# Design review: a nanobody against bacterial 7,8-dihydroneopterin aldolase

Starting nanobody: EVQLVESGGGLVQPGRSLTLSCAASGFKLRWAAMGWYRQAPGKQRELVAAIDVFDPIYADSVKGRFTISRDNAKNSIYLQMNSLRPEDTALYYCARLEGSGDNLRATYWGQGTQVTVSS

Target aldolase: MSRDVIRMTNMSFYGHHGVDDSERELGGRFSLDVELYCDLRAAGRSDSLHDTVDYKAVYELVRQVEAGCNYKLLEALVHDVAQAVLSRFVVDAVTVRARKQSVPLGGLIDHTEIEIHRTRSDLET

Modelled complex:
Amino acid sequence: MSRDVIRMTNMSFYGHHGVDDSERELGGRFSLDVELYCDLRAAGRSDSLHDTVDYKAVYELVRQVEAGCNYKLLEALVHDVAQAVLSRFVVDAVTVRARKQSVPLGGLIDHTEIEIHRTRSDLET
Amino acid sequence: EVQLVESGGGLVQPGRSLTLSCAASGFKLRWAAMGWYRQAPGKQRELVAAIDVFDPIYADSVKGRFTISRDNAKNSIYLQMNSLRPEDTALYYCARLEGSGDNLRATYWGQGTQVTVSS
């Protein structure tokens, strides 16, 4: 298992996610982090994109997952992102975080964040 | 285990159509990149069409005649082959692809289905 990581931080989206019908109708700001765990030594030696994970392609995949469904739970969003990344890219593991901007909770909070970690054994069949 | 099973090949006259099917198991197709390849006798295996979350990619020799499609509910991909020519005669393989863009490479292969176009 590699300790190396590629981090894609604070990818911002305007999405229609949430349990409340009005929340999904109006939409809101969300942001995502994706961390890719894979051995980077070959790419470090070769200086070749062929030997690493193309994070531009990862970004586009994440964007497609987020835009392709209106999720009730952030847990479902990050689940699908992790499944997609593990399905398309040769990585050992992925960490996905999703942040939802402040919601009407009757109090002040900066954001709500869900984080999951998945390995290739977590790929659904 | 990952399995890819092609079907729909056969003998067909020039100008006719065939549809190839590939049923996938051992993974969900929804997020995968998939492709059709073909290999004529004495030639190298070549990409015919690929599909992922972006627009499909086609070999120049089949553009406008072949269409790749995906059915996530049936966990299958298809290749609609119209206006078939004798040079389309080959063993057609379904493949699961990894990577992205110009760096897509096949990592799992089916057994192939024969397409023969002759009068």
């Amino acid at each position: 298992m590699s300790r190396d990581v590629i981090r894609m931080t604070n990818m911002s989206f305007y999405g229609h996610h949430g349990v409340d019908d009005s929340e999904r109708e109006l939409g809101g700001r969300f942001s995502l982090d994706v961390e890719l765990y894979c051995d980077l030594r070959a790419a470090g030696r070769s200086d070749s994109l062929h030997d690493t994970v193309d994070y531009k392609a990862v970004y586009e995949l994440v964007r497609q997952v987020e835009a392709g469904c209106n999720y009730k739970l952030l847990e479902a969003l990050v689940h699908d992102v992790a499944q997609a990344v593990l399905s398309r890219f040769v990585v050992d593991a992925v960490t996905v975080r999703a942040r939802k901007q402040s919601v009407p909770l009757g109090g002040l909070i900066d954001h709500t964040e869900i984080e999951i970690h998945r390995t290739r054994s977590d790929l659904e069949t | 285990e990952v399995q890819l099973v092609e079907s729909g090949g056969g003998l067909v006259q020039p100008g006719r159509s065939l549809t190839l099917s590939c049923a996938a198991s051992g993974f969900k197709l929804r997020w995968a990149a998939m492709g059709w390849y073909r290999q004529a006798p004495g030639k190298q295996r070549e990409l015919v069409a690929a599909i992922d979350v972006f627009d499909p990619i086609y070999a120049d020799s089949v553009k406008g005649r072949f269409t790749i499609s995906r059915d996530n509910a049936k966990n299958s991909i298809y290749l609609q082959m119209n206006s078939l020519r004798p040079e389309d005669t080959a063993l057609y393989y379904c493949a699961r692809l990894e990577g992205s863009g110009d760096n897509l490479r096949a990592t799992y292969w089916g057994q192939g289905t024969q397409v023969t176009v002759s009068s």

The starting design meets helices and loops of the target with all three CDRs. In CDR1, W31 lies against target V65, D80, Q83 and A84, while K28 and R30 form salt bridges with target E124 and D80, respectively. In CDR2, V53 and F54 cover target E60, L61 and Q64. Target R88 touches binder A33, pairs with binder D52 and shares a backbone hydrogen bond with G99 in CDR3.

Every structure and reported effect comes from computation rather than measurement. Numbering is sequential along each chain. Each mutant is built from and compared with the reference, the best design so far.

## R30Y/F54Y

With R30Y/F54Y on the binder, predicted affinity falls. In the reference, R30 pairs with target D80 and F54 rests on target E60. Tyrosine cannot keep the salt bridge, a plausible cost, but the mutant has no reliable pose and the changes are not separated. Both are dropped.

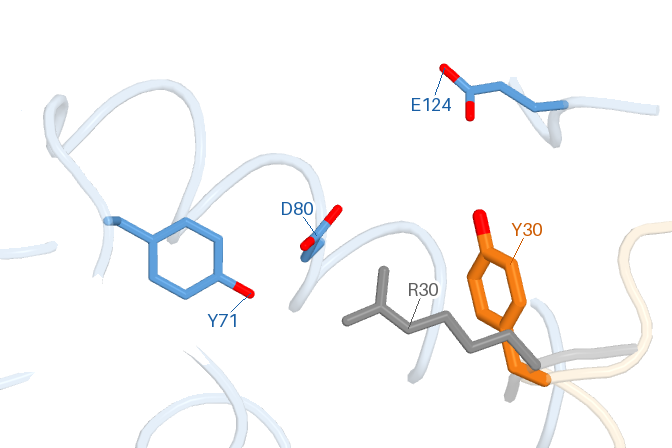
R30Y overlaid on the earlier pose, with the old side chain gray, the new one orange and target Y71, D80 and E124 blue. Only one of the repeated predictions is pictured each time, with dashes for its possible hydrogen bonds; the description keeps to bonds found in a majority of the models.

## A33F/R96K

Here A33F/R96K leaves predicted binding about the same. F33 touches target R88, as alanine does. K96 hydrogen-bonds to the target S87 backbone but remains a positive charge near target R120, which gains a salt bridge with binder E98. The added contacts bring no clear benefit, and the reference stands.

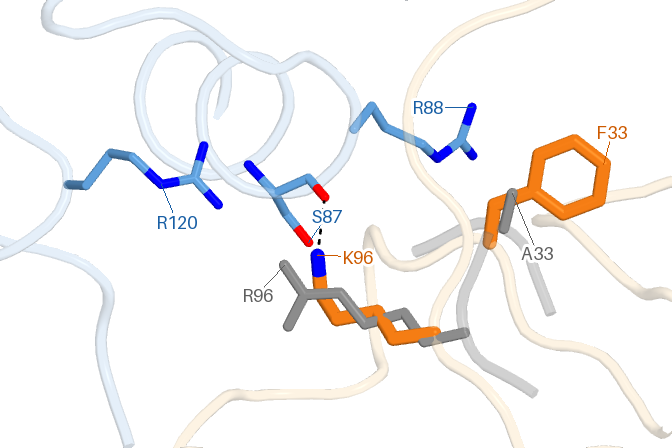
A33F and R96K with target S87, R88 and R120.

## G99A

The G99A mutant is predicted to be affinity-enhancing. Alanine keeps the backbone hydrogen bond to target R88 and adds packing against F89. Nearby, binder R96 bonds to the target S87 backbone, E98 pairs with target R120, and D102 meets target L49. The methyl group may both supply nonpolar contact and steady CDR3. G99A is carried forward.

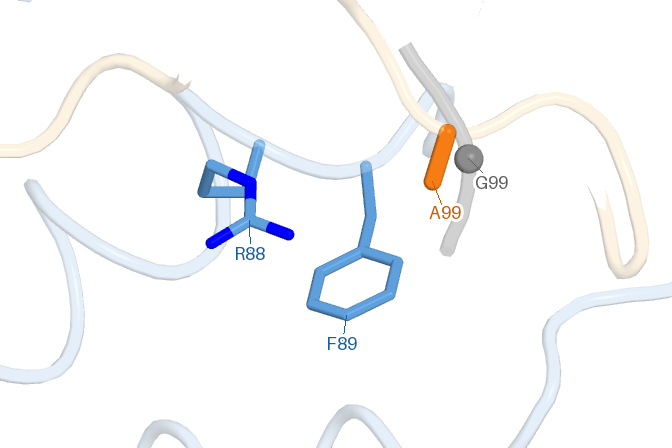
G99A with target R88 and F89.

## K28T/D52E

With K28T/D52E, computed affinity roughly matches the reference. T28 trades lysine's packing against target E124 and T125 for a backbone hydrogen bond with E124. The longer E52 keeps the salt bridge to target R88 and lies against it. Both sites stay engaged, which may explain the tie. Neither change is kept.

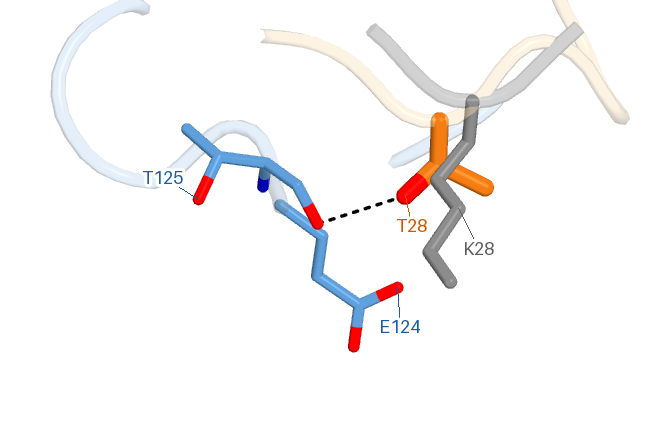
K28T with target E124 and T125.

## R30Y/S100D

Here R30Y/S100D greatly diminishes predicted binding, and the mutant cannot be placed reliably. Target D80 again loses its arginine partner, while binder S100, which only grazes target H50, becomes an acid. The repeat casts suspicion on R30Y, though S100D may add its own cost. Both are discarded.

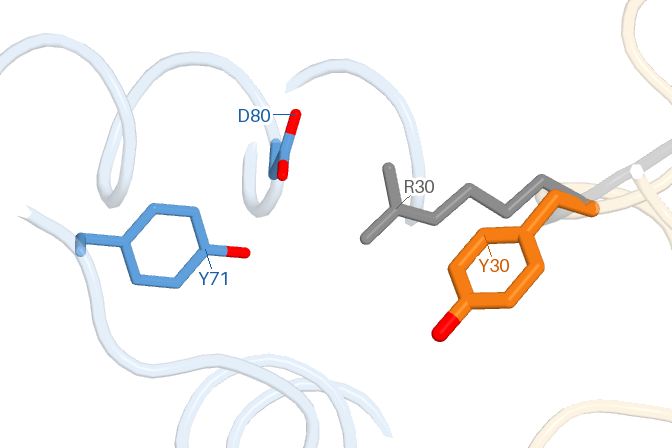
R30Y overlaid on the earlier pose, near target Y71 and D80.

## R30N/E98W

The R30N/E98W mutant is predicted to be affinity-reducing. N30 makes no lasting contact, whereas W98 spreads across target S87 through V90 and R120. That packing apparently fails to offset the lost salt bridges to target D80 and R120, so the reference stays.

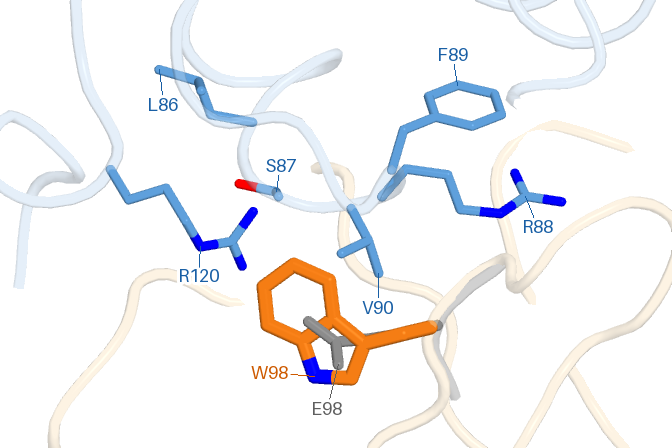
E98W with target L86 through V90 and R120.

## W31G

With W31G alone, predicted affinity drops sharply and no dependable pose remains. The tryptophan covers a helical patch of target V65, D80, Q83 and A84. Glycine has no side chain to fill that space, so the change probably removes an anchor and may also loosen CDR1. It is not kept.

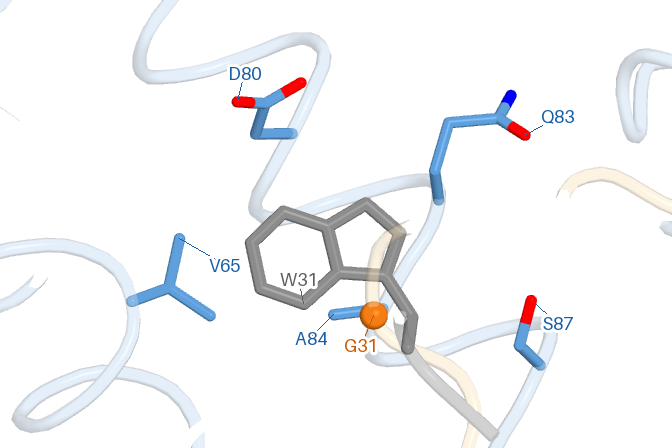
W31G with target V65, D80, Q83, A84 and S87.

## G101S

Here G101S severely weakens modelled binding and leaves the pose uncertain. G101 only brushes target L49, H50, T52 and D54, so its contacts do not explain the loss. CDR3 may need a backbone shape or a close approach that only glycine allows. Glycine stays.

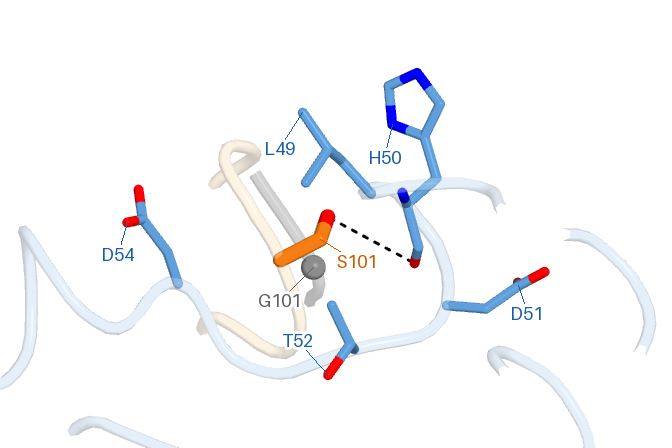
G101S with target L49, H50, D51, T52 and D54.

## F54Y/D102Y

The F54Y/D102Y mutant is computed to be affinity-neutral. Binder Y54 holds target Q64 but loses E60, while binder Y102 keeps target L49 and adds D54. The shifts may cancel, or both may matter little. The reference is unchanged.

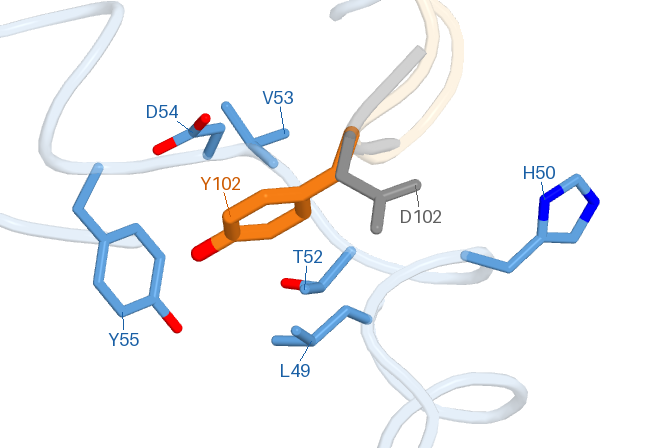
D102Y with the target stretch around L49, H50 and D54.

## W31N/G101L

With W31N/G101L, expected affinity falls far below the reference, and no trustworthy pose emerges. A small polar amide replaces the ring against target V65 and A84, and leucine adds bulk beside the target's L49 loop. Both positions are already sensitive to single changes, so either could be responsible. Neither change is kept.

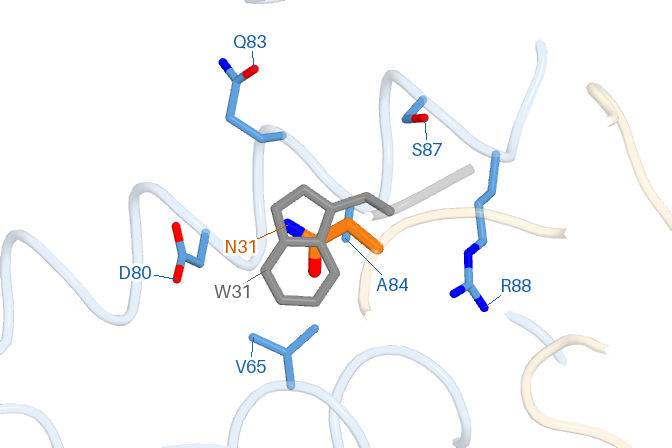
W31N with target V65, D80, Q83, A84, S87 and R88.

## F54W

Here F54W leaves predicted binding essentially unaffected. The larger ring retains target E60 and Q64 and also reaches L61. Phenylalanine seems to supply enough aromatic surface already, and it stays.

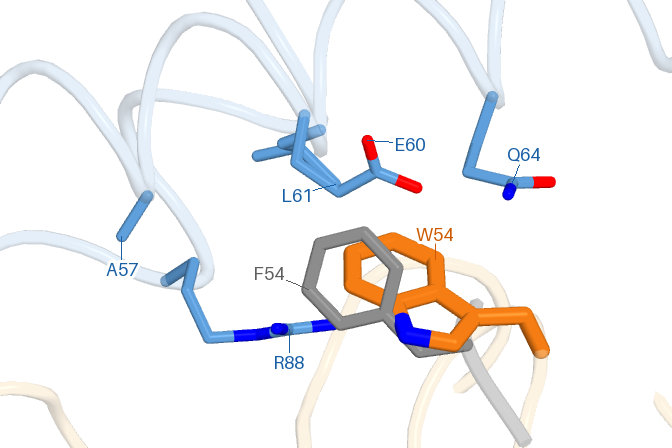
F54W with target A57, E60, L61, Q64 and R88.

## W31E

The W31E mutant is predicted to be strongly affinity-reducing and has no settled pose. In place of the ring, glutamate would put a negative charge beside target D80 and the nonpolar V65 and A84. Together with the glycine and asparagine mutants, this suggests the patch needs a large hydrophobic group. The change is dropped.

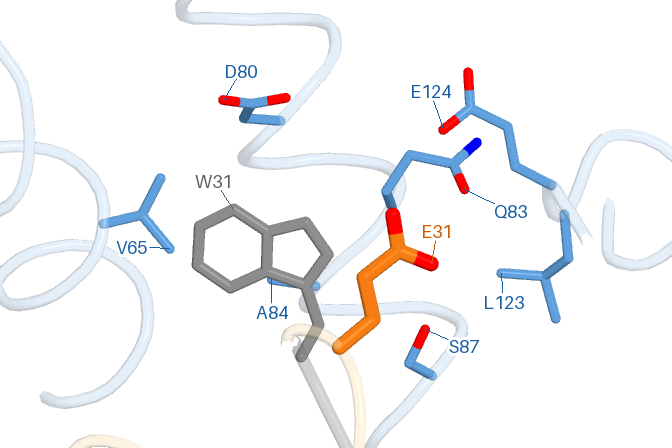
W31E overlaid on the earlier pose, among target residues including V65, D80, Q83 and A84.

## R96L/D102H

With R96L/D102H, predicted affinity decreases steeply and the binder's placement becomes unreliable. Leucine cannot make arginine's side-chain hydrogen bond to the target S87 backbone, and histidine replaces the aspartate resting on target L49. The contacts do not show which change is responsible. Both are discarded.

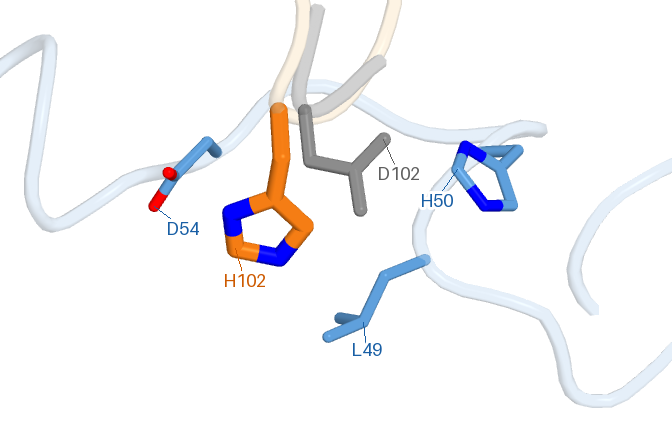
D102H with target L49, H50 and D54.

## F54Y/D102F

Here F54Y/D102F has little effect on computed binding. Binder Y54 again keeps target Q64 and gives up E60, and binder F102 extends from target L49 to D54, as tyrosine does. A hydroxyl on the ring at 102 therefore appears unimportant. The reference stands.

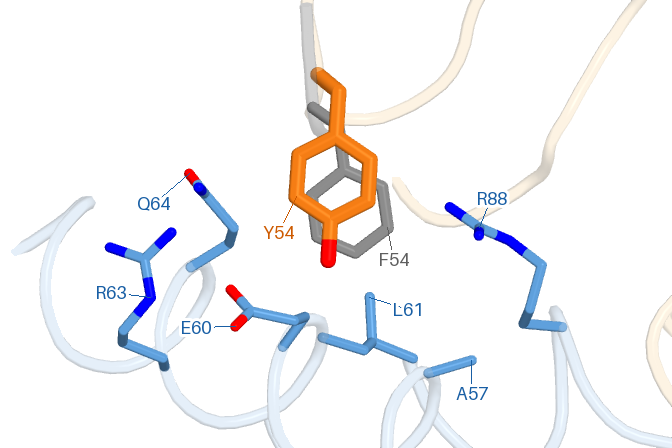
F54Y with target residues including E60, L61, R63 and Q64.

## V53L/D102P

The V53L/D102P mutant is classed as affinity-enhancing in the predictions. Binder L53 meets target L61 and Q64, as valine does, and P102 keeps target L49 while adding H50. Binder K28 also regains its salt bridge to target E124. Leucine may fit the helix more snugly and proline may stiffen CDR3, but neither is tested alone. Both are carried forward.

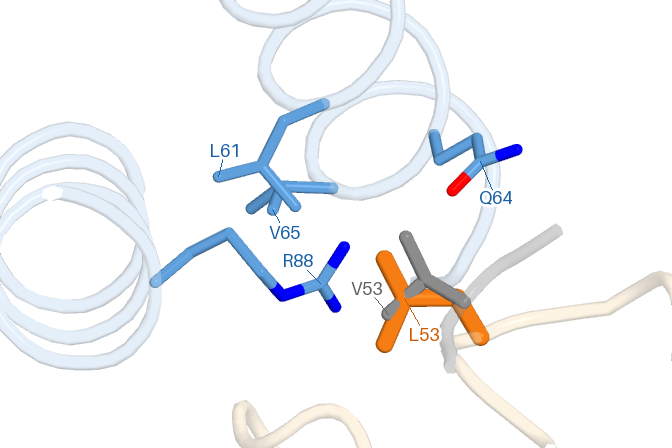
V53L with target L61, Q64, V65 and R88.

## R96S/N103D

With R96S/N103D, modelled affinity stays level with the reference. S96 gives up the hydrogen bond to target S87 but also removes a positive charge near target R120, perhaps an even trade. Position 103 still only skims target H50, and binder K28 exchanges its salt bridge for packing against target T125. The bond to S87 thus looks dispensable here, making it an incomplete explanation for R96L/D102H. Neither change is kept.

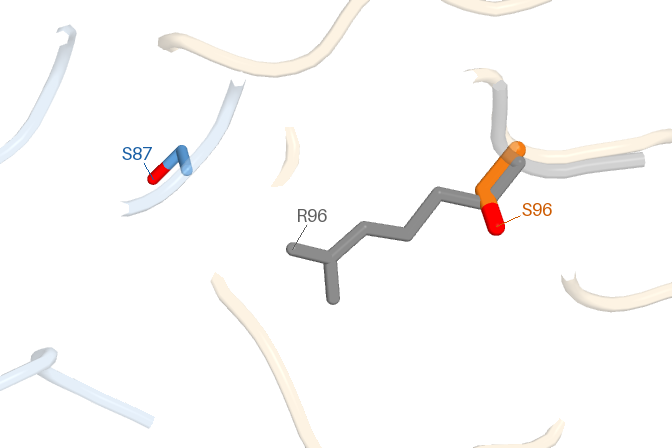
R96S with target S87.

## D55T/E98M

Here D55T/E98M enhances predicted binding. Binder position 55 has no stable contact before or after. M98 gives up glutamate's contact with target V90 and salt bridge with R120 to lie along target S87 and R88. Binder A99 gains packing against target R88, and K28 against target T125. A flexible nonpolar chain may suit this surface, though an indirect effect of T55 is possible. Both join the reference.

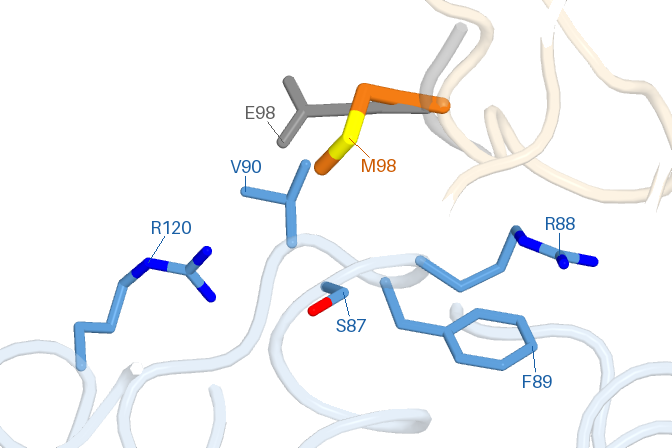
E98M with target S87 through V90 and R120.

## F27H/W31F

The F27H/W31F mutant is predicted to be affinity-enhancing. F31 retains tryptophan's contacts with target V65, D80, Q83 and A84, and its backbone gains a hydrogen bond to target R88. H27, like the phenylalanine it replaces, only grazes the target's C-terminus. Binder L53 now reaches target V65, and M98 reaches target F89. The smaller ring may let the binder settle closer, although H27 could contribute. Both changes are kept.

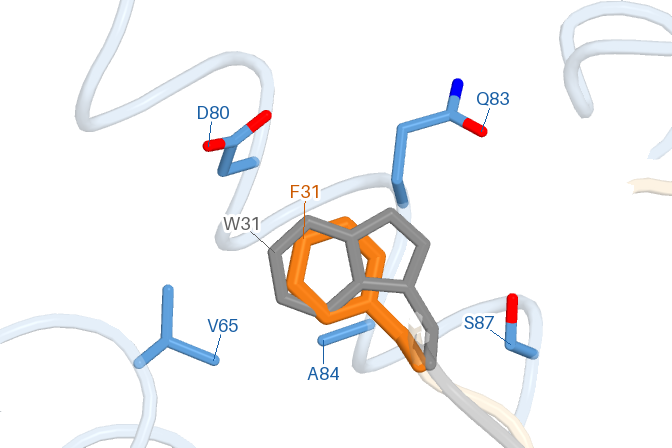
W31F with target V65, D80, Q83, A84 and S87.

## F27H/W31F/V53L/D55T/E98M/G99A/D102P together

The best design overall: EVQLVESGGGLVQPGRSLTLSCAASGHKLRFAAMGWYRQAPGKQRELVAAIDLFTPIYADSVKGRFTISRDNAKNSIYLQMNSLRPEDTALYYCARLMASGPNLRATYWGQGTQVTVSS

It is predicted to bind far better than the starting design, and its interface is modelled with confidence.

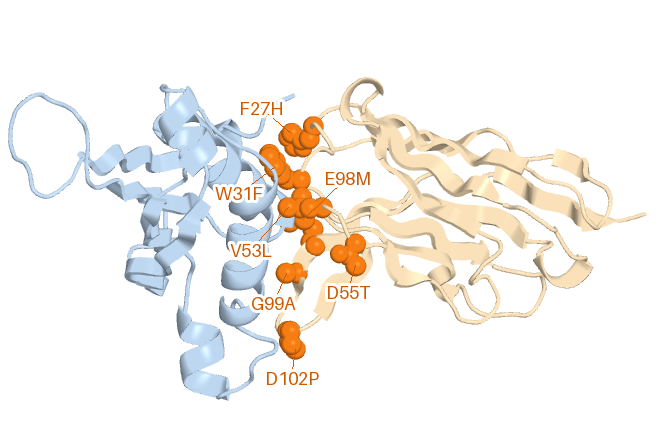
The final complex, with the target pale blue, the binder pale orange and side chains that differ from the start as orange spheres.

## What this target wants from a binder

The predictions favor an aromatic side chain at binder position 31, covering target V65, D80, Q83 and A84, with R30 alongside to pair with D80. In CDR3, they favor alanine at 99, bonded to the target R88 backbone and touching F89, and glycine at 101. G99A is the only gain traced to a single change.

Paired changes support leucine at 53 against target L61, Q64 and V65, methionine at 98 along target S87 to F89, and proline at 102 against target L49 and H50. Binder position 54 tolerates other aromatic rings without clear gain.

The predictions argue against small or charged replacements for the ring at 31, a side chain at 101 and, on paired evidence only, losing R30 or combining R96L with D102H. Extra contacts alone are a poor guide, since several mutants add them without improving predicted binding.